Tuning a minibinder against a haloarchaeal GAF domain protein

The target is a GAF domain-containing protein from Haloarcula sp. Atlit-120R.

Target sequence: MMTSSTEFAPDDIETVEDALALLNAALDTPIAMASHIEDEEYTLIGIDDHLDTGLDVGAEFETSETFCHCVYEGPKRAEMIPDIGADERVAGLPAHENLGLEAYIGVPLYRDDEFYGTLVVSDTAPREFTDEEIQHAKTVAKLIQSVL

Starting 70-residue minibinder: SAERYQYVPRLIDRLVSYKKFADSDYVDYANGKPFDFGKNMRRLLETIGGSPERLERFQRVLMRILRKLQ

Predicted starting complex, target first:
Amino acid sequence: MMTSSTEFAPDDIETVEDALALLNAALDTPIAMASHIEDEEYTLIGIDDHLDTGLDVGAEFETSETFCHCVYEGPKRAEMIPDIGADERVAGLPAHENLGLEAYIGVPLYRDDEFYGTLVVSDTAPREFTDEEIQHAKTVAKLIQSVL
Amino acid sequence: SAERYQYVPRLIDRLVSYKKFADSDYVDYANGKPFDFGKNMRRLLETIGGSPERLERFQRVLMRILRKLQ
Repeated sequence: MMTSSTEFAPDDIETVEDALALLNAALDTPIAMASHIEDEEYTLIGIDDHLDTGLDVGAEFETSETFCHCVYEGPKRAEMIPDIGADERVAGLPAHENLGLEAYIGVPLYRDDEFYGTLVVSDTAPREFTDEEIQHAKTVAKLIQSVL
Repeated sequence: SAERYQYVPRLIDRLVSYKKFADSDYVDYANGKPFDFGKNMRRLLETIGGSPERLERFQRVLMRILRKLQ
């Protein structure tokens, strides 16, 4: 069953969240997330949250209302948005308006060579992530997808 | 501690010996270059630094993934 991919063992959730914490540490960012995406069903499968957003594993959103619509609807490659408020694709979406997220890296996650969802890291001020920082996000994405 | 810092590189080496982490199995065509997972993992280790908490977390992630792959 394709939707069974959201049924995580507790140890797998901890592995995902520990990997996200490594990414936050490497980039000095306050929040990182991993999600499953299937059409308009965006579901958090892990989070490392230092902003007290109240988001938890299993939270669901409409994909089109998340920054990750850029990855999902696009060529399925990493996206870097250095200034959310200046990017018409994402400015004003809930994470910008309600959580104050102003910079974004999104990286596709794959399971069995099929698109599964996204890894996200964000900051609360505009920020031009370096190539090395983007490579760290891709490295952590590869760790996470190994347990999907 | 320094002991855990030396152990994590060995875990990275074991992880990259698996087929799904071989360089040829992961390519980032956006940059036109193959993605060297082993090199990037060691660079990640260097970047997070020597904090005992961070090293222990890194070790835990690698051990859990390795256990799942066996």

Every structure and binding effect here is computed rather than measured.

The first mutant of the binder is Y26Q+F37M+R54Q+F58N. Loop residue Tyr26 rests on the target's Lys142, and Phe37 in helix 2 covers target Thr139, Lys142 and Leu143. In helix 3, Arg54 and Phe58 meet target Ala25 and Leu22. Relative to the baseline, here the starting design, predicted binding falls sharply. Met37 keeps its partners, but Gln26 disengages, Gln54 and Asn58 only graze theirs, and binder Arg57 loses its salt bridge to target Asp18. Trading aromatic rings for small amides probably sacrifices buried surface.

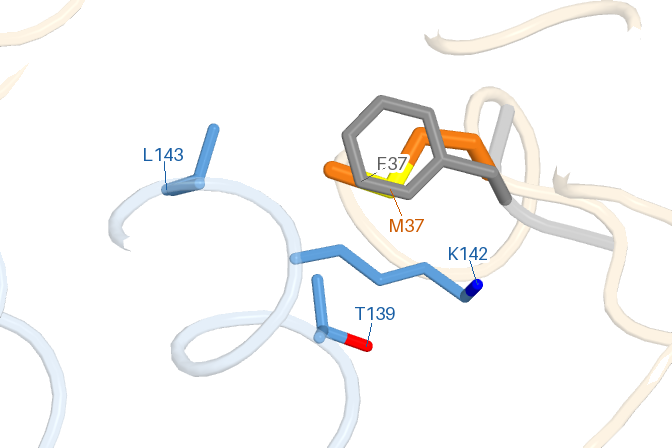
F37M beside target Thr139, Lys142 and Leu143, with the old side chain gray, the new one orange and target residues blue. These views use one predicted model apiece and draw its polar contacts as dashes; the discussion ignores those that don't recur across predictions.

In F21D+I48L+L62E+K68R, loop residue Phe21 starts against target Lys142 and Ser146, Ile48 against Ala26, and Leu62 just within reach of Leu143. Lys68 pairs with target Asp12 and lies along Val147. These mutations are expected to lower affinity greatly. The binder shifts, Asp21 leaves the ring's site and Arg68 lacks the salt bridge. New carboxylates may suit these nonpolar contacts poorly.

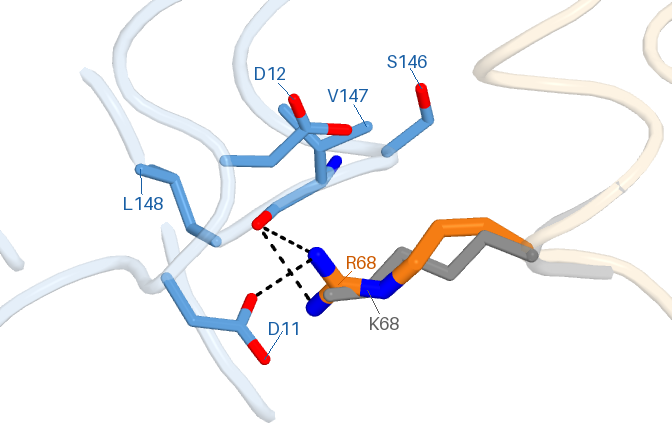
K68R with target Asp12, Ser146 and Val147.

Y26Q+N40H+I48L+I65Q alters binder residues touching the target's Lys142, Thr139, Ala26 and Leu143, respectively. This mutant is predicted to bind more weakly than the baseline. His40 moves to target Gln135, Leu48 adds Leu22 and Ala25, and Gln65 hydrogen-bonds to Ser146 and the Leu143 backbone. Gln26 again detaches, and the new contacts may not repay the lost ring and the cost of stripping water from Gln65.

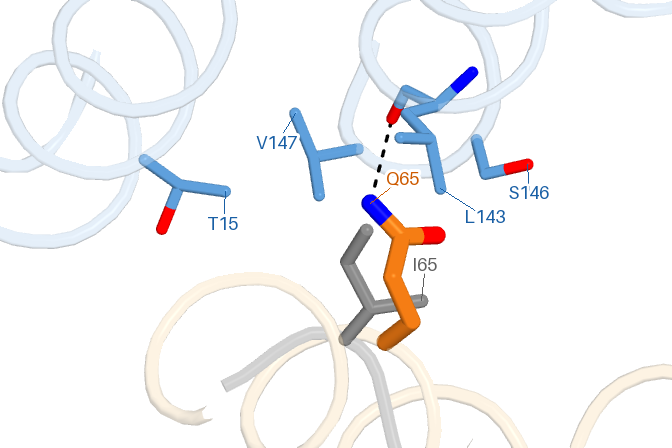
I65Q with target Thr15, Leu143 and Ser146.

T47N+I48V+R54F+V61K replaces Thr47, which sits on target Ala26 and hydrogen-bonds to His136, plus residues touching target Ala26, Ala25 and Asp18. In silico, this should lower affinity substantially. Asn47 bonds to target Glu132 and His136, and Lys61 pairs with Glu14. However, Phe54 settles on target Ala21 and Leu22 while binder Arg57 leaves them, and binder Arg60 loses its salt bridge to target Asp18. The newcomers may be displacing useful neighbors.

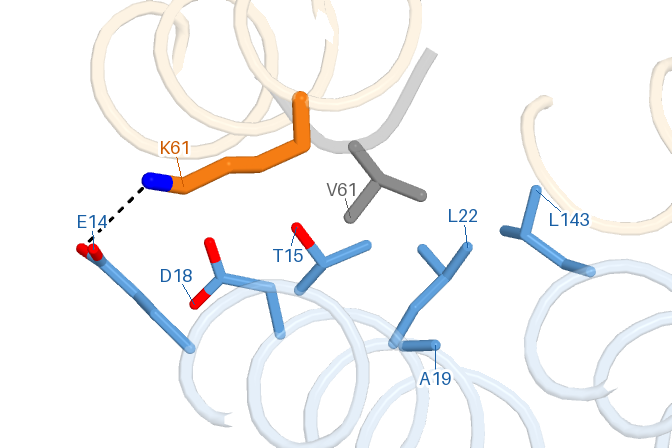
V61K with target Glu14, Asp18 and Leu22.

In K33R+M41A+T47A+I48V, Lys33 has no lasting partner, Met41 lies on target Thr139 and Leu143, and Thr47 and Ile48 share target Ala26. Predicted binding is essentially unchanged, and the baseline stays. Ala47 gives up the hydrogen bond to target His136 and Ala41 hardly reaches the target. Val48 adds target Leu22, and binder Leu44 gains target Thr139 and Val140, so repacking may offset the trimming.

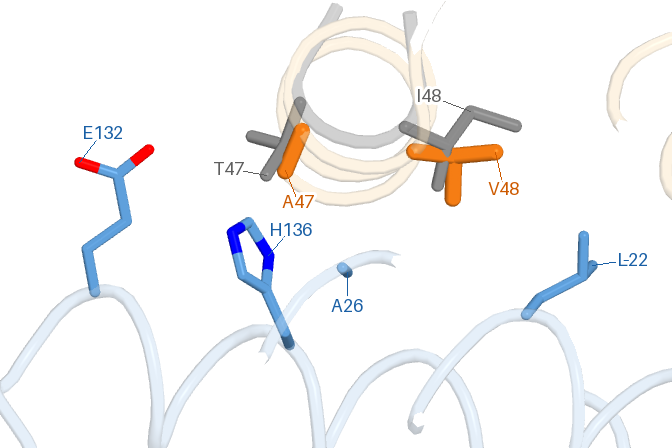
T47A+I48V with target Leu22, Ala26 and His136.

F21H+F35V+R43N+K68L changes Phe21, on target Lys142 and Ser146, and loop residue Phe35, on target Gln135, Lys138 and Thr139. It also replaces Arg43 and Lys68, paired with target Glu132 and Asp12. The set is expected to lower affinity severely. No reliable bound arrangement emerges, so any explanation is tentative, but neutral side chains cannot keep those salt bridges.

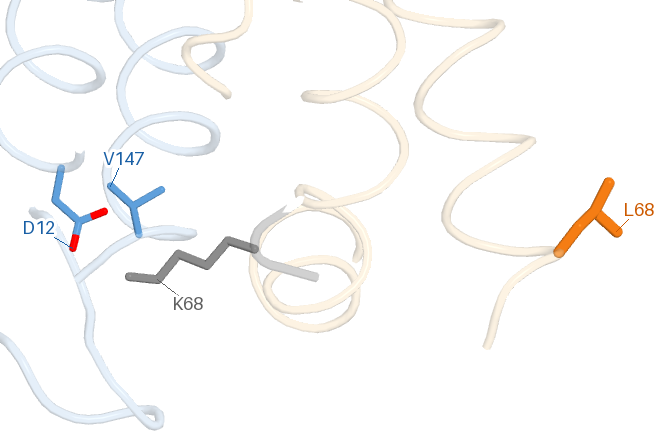
K68L overlaid on the baseline pose, with target Asp12 and Val147.

In Y18T+F35M+N40S+M41A, Tyr18 has no stable target contact, while Phe35, Asn40 and Met41 all touch target Thr139. This mutant is predicted to bind more strongly and becomes the baseline, with all its mutations carried forward. Met35 keeps target Gln135 and Lys138, and Ser40 hydrogen-bonds to Gln135. Binder Asp25 gains a salt bridge to target Lys142 and a hydrogen bond to Gln145. Less bulk around target Thr139 may let the loop settle closer, though no mutation can be credited alone.

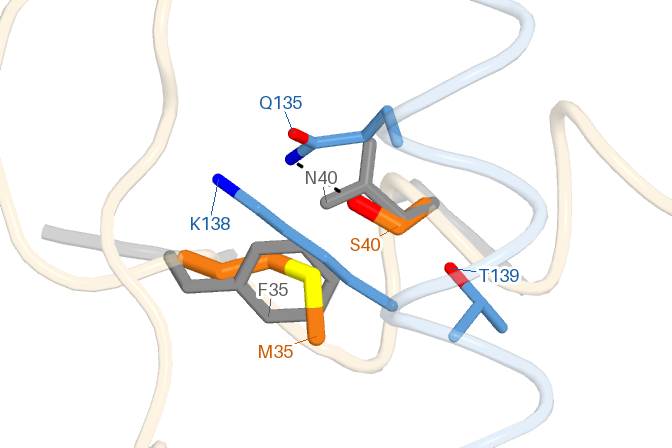
F35M+N40S with target Gln135, Lys138 and Thr139.

F21D+Y29I+T47N+K68Y includes loop residue Tyr29, which in the new baseline lies on target Asp131, Ile134 and Lys138 and hydrogen-bonds to the Ala78 backbone. Phe21, Thr47 and Lys68 still hold target Lys142, His136 and Asp12. In silico, affinity should drop steeply. The modelled placement is too uncertain to read, though an acid in place of the Phe21 ring is again a suspect.

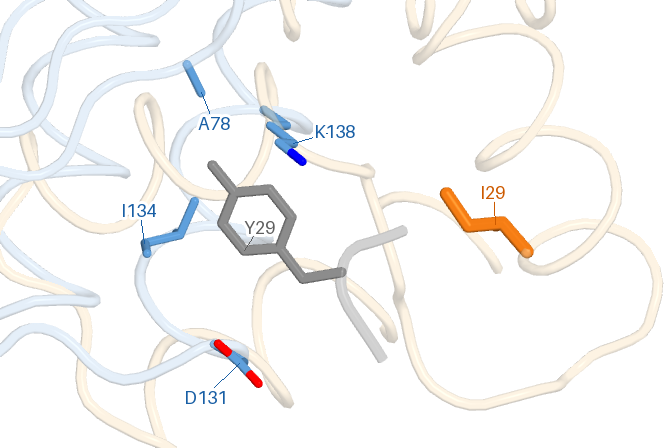
Y29I overlaid on the baseline pose, with target Ala78, Asp131, Ile134 and Lys138.

D23Y+Y29H+R54V+K68W changes Asp23, whose backbone bonds to target Lys142, and residues touching target Ile134, Ala25 and Asp12. Relative to the baseline, predicted binding is greatly reduced. The complex cannot be modelled dependably, leaving the cause open. Bulky new rings might disturb the loop or the end of helix 3.

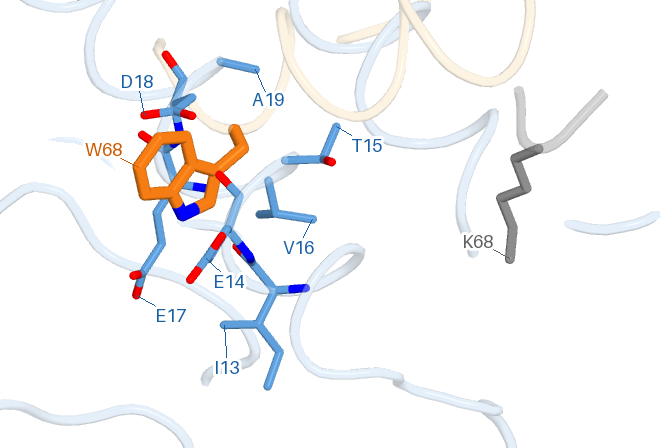
K68W overlaid on the baseline pose, with target Ile13 through Ala19.

In Y26F+M35K+R43E+L44F, Tyr26 now starts among target Val107, Pro108, Lys138, Ala141, Lys142 and Gln145, hydrogen-bonding to Gln145 and the Pro108 backbone. Met35, Arg43 and Leu44 meet target Lys138, Glu132 and His136. These mutations are expected to lower affinity drastically. No trustworthy pose results. Plausibly, Phe26 misses the hydroxyl, while Lys35 and Glu43 face like charges.

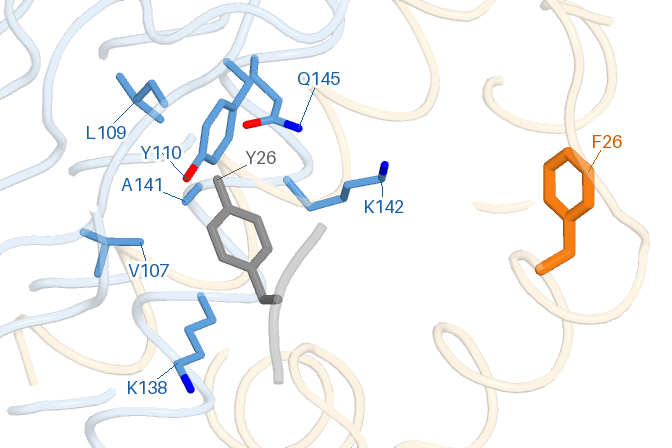
Y26F overlaid on the baseline pose, with target Val107, Lys138, Lys142 and Gln145.

L44V+R54I+L62F+I65V alters Leu44 on target His136, Arg54 on Ala25, and Leu62 and Ile65 near Leu143. This mutant is predicted to bind far more weakly. Val65 keeps its partner, but Val44 and Phe62 make no lasting contact and Ile54 only skims the surface. Binder Lys20 also loses its backbone bond to target Lys142. Side-chain shape seems to matter even among nonpolar residues.

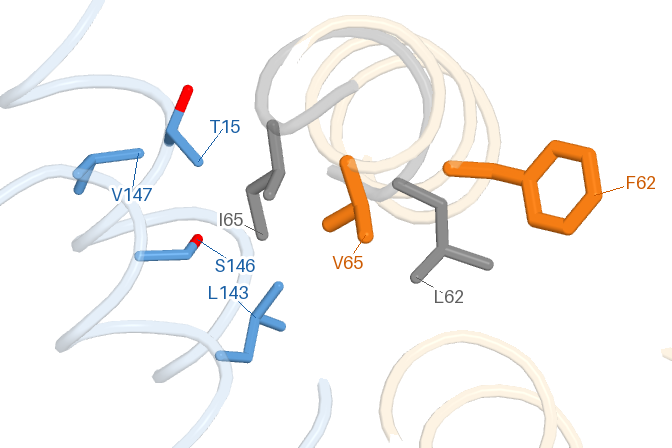
I65V+L62F with target Thr15, Leu143 and Val147.

F21L+D28S+T47K+L69M changes Phe21 on target Lys142 and Ser146, Thr47 on Ala26 and His136, and Asp28 and Leu69, which brush Gln135 and Ser146. In silico, this should lower affinity. Leu21 reaches only target Lys142, and Lys47 packs without hydrogen-bonding. Binder Lys20 and Asp23 lose their backbone bonds to target Lys142, suggesting that the ring at 21 helps seat the loop.

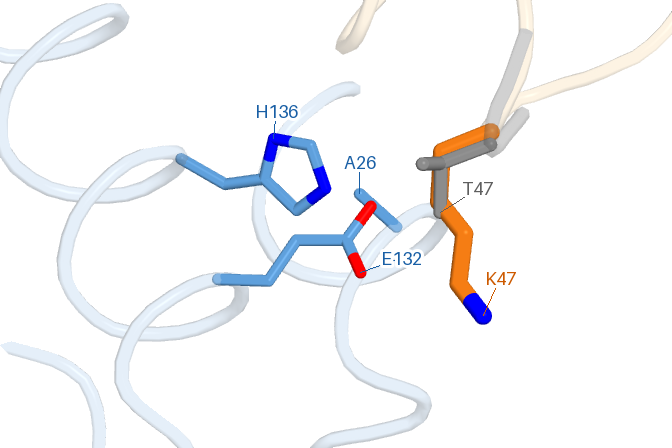
T47K with target Ala26, Glu132 and His136.

F21M+L44Y+R64N+K68E replaces residues on target Lys142 and His136, along with Arg64, paired with target Glu14 and Asp18, and Lys68, paired with Asp12. Predicted binding falls far below the baseline. With no credible pose, one can only infer that removing positive charge and adding a glutamate suits this acidic patch badly.

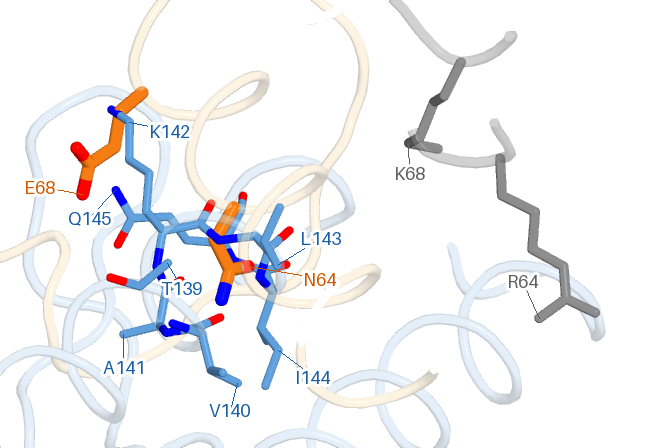
R64N+K68E overlaid on the baseline pose, with target Thr139 through Gln145.

F21E+L44V+R60W+K68R changes residues that touch the target's Lys142, His136, Asp18 and Asp12, respectively. The combination is expected to lower affinity. Arg68 keeps its salt bridge this time, and Val44 retains target His136. But Trp60 abandons target Asp18, Glu21 scarcely reaches Lys142, and the backbone bonds from binder Lys20 and Asp23 vanish. The loop again seems to miss its ring.

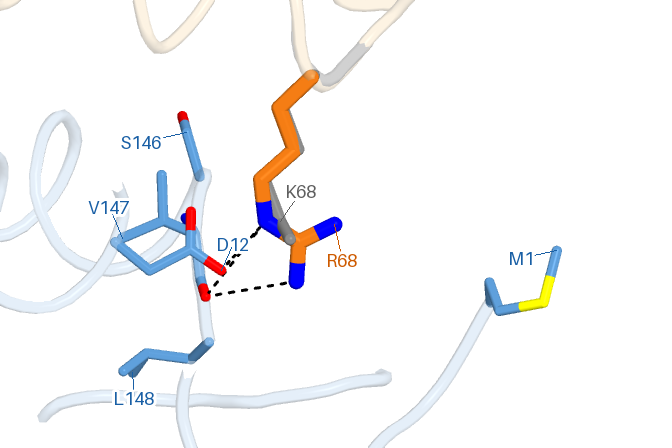
K68R with target Asp12, Ser146 and Val147.

In F37W+T47S+R54W+K68H, Phe37 starts on target Thr139, Lys142 and Leu143, and the others on His136, Ala25 and Asp12. This mutant is predicted to bind about as strongly as the baseline, which is retained. Trp37 adds a hydrogen bond to the target's Thr139 backbone, and Trp54 spreads over Ala21, Leu22 and Ala25. These gains may balance the salt bridges lost at binder positions 57 and 68.

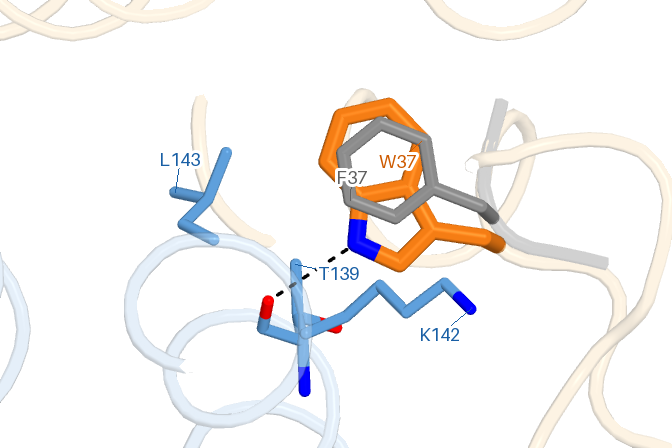
F37W with target Thr139, Lys142 and Leu143.

Y29V+I48V+S51N+P52E changes Tyr29, on target Ala78, Asp131, Ile134 and Lys138, and Ile48, on Ala26. Ser51 and Pro52, at the start of helix 3, have no stable partners. In silico, this should raise affinity, and the mutant becomes the baseline. Val29 keeps target Asp131 and Ile134 and bonds through its backbone to Gln135, which binder Asp28 now also hydrogen-bonds. Val48 stays on target Ala26, and Asn51 and Glu52 remain unengaged. A closer loop fit is plausible, but the mutations are not tested separately.

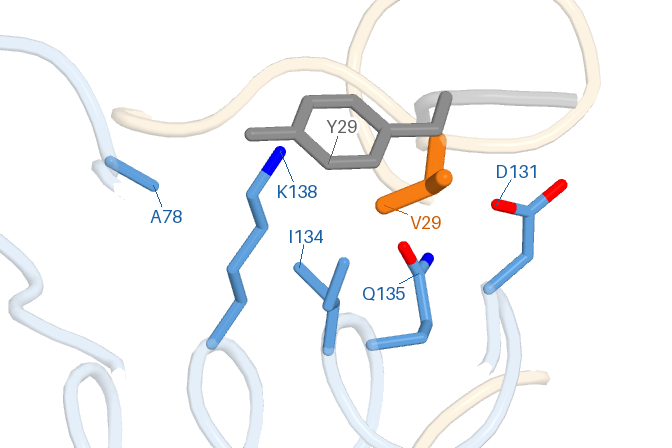
Y29V with target Asp131, Ile134 and Gln135.

The best design overall carries Y18T+F35M+N40S+M41A and Y29V+I48V+S51N+P52E. It has a confidently modelled interface and is predicted to bind better than the start.

Final sequence: SAERYQYVPRLIDRLVSTKKFADSDYVDVANGKPMDFGKSARRLLETVGGNEERLERFQRVLMRILRKLQ

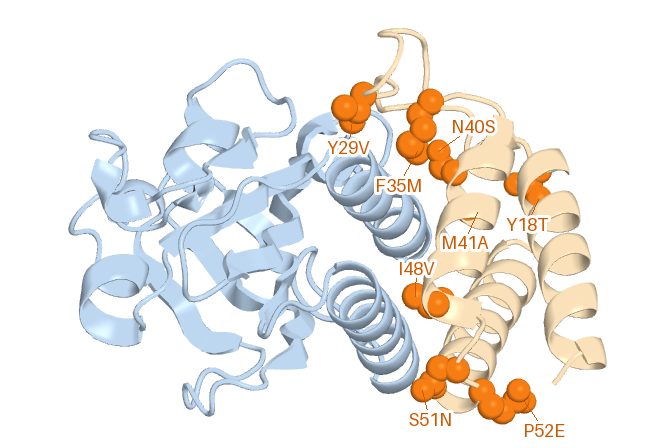
The final complex, with the target pale blue, the binder pale orange and side chains that differ from the start as orange spheres.

Since mutations always come in groups, the lessons for single positions are inferences. The predictions favor a binder loop fitted around target Lys142, with Phe21 and Tyr26 supplying rings and Asp25 a counter-charge. They favor Val29, Met35 and Ser40 around target Gln135, a large nonpolar residue at 37 over target Leu143, and Leu44 on target His136. Small residues are tolerated at 41, 47 and 48. Along helix 3, they favor nonpolar Phe58, Val61 and Ile65, with positive charges at 57, 60, 64 and 68 facing target Asp18, Glu14 and Asp12, and Arg43 in helix 2 facing target Glu132. They disfavor replacing Phe21, Tyr26 or Leu44, putting charges into nonpolar contacts, and setting acids opposite the target's acids.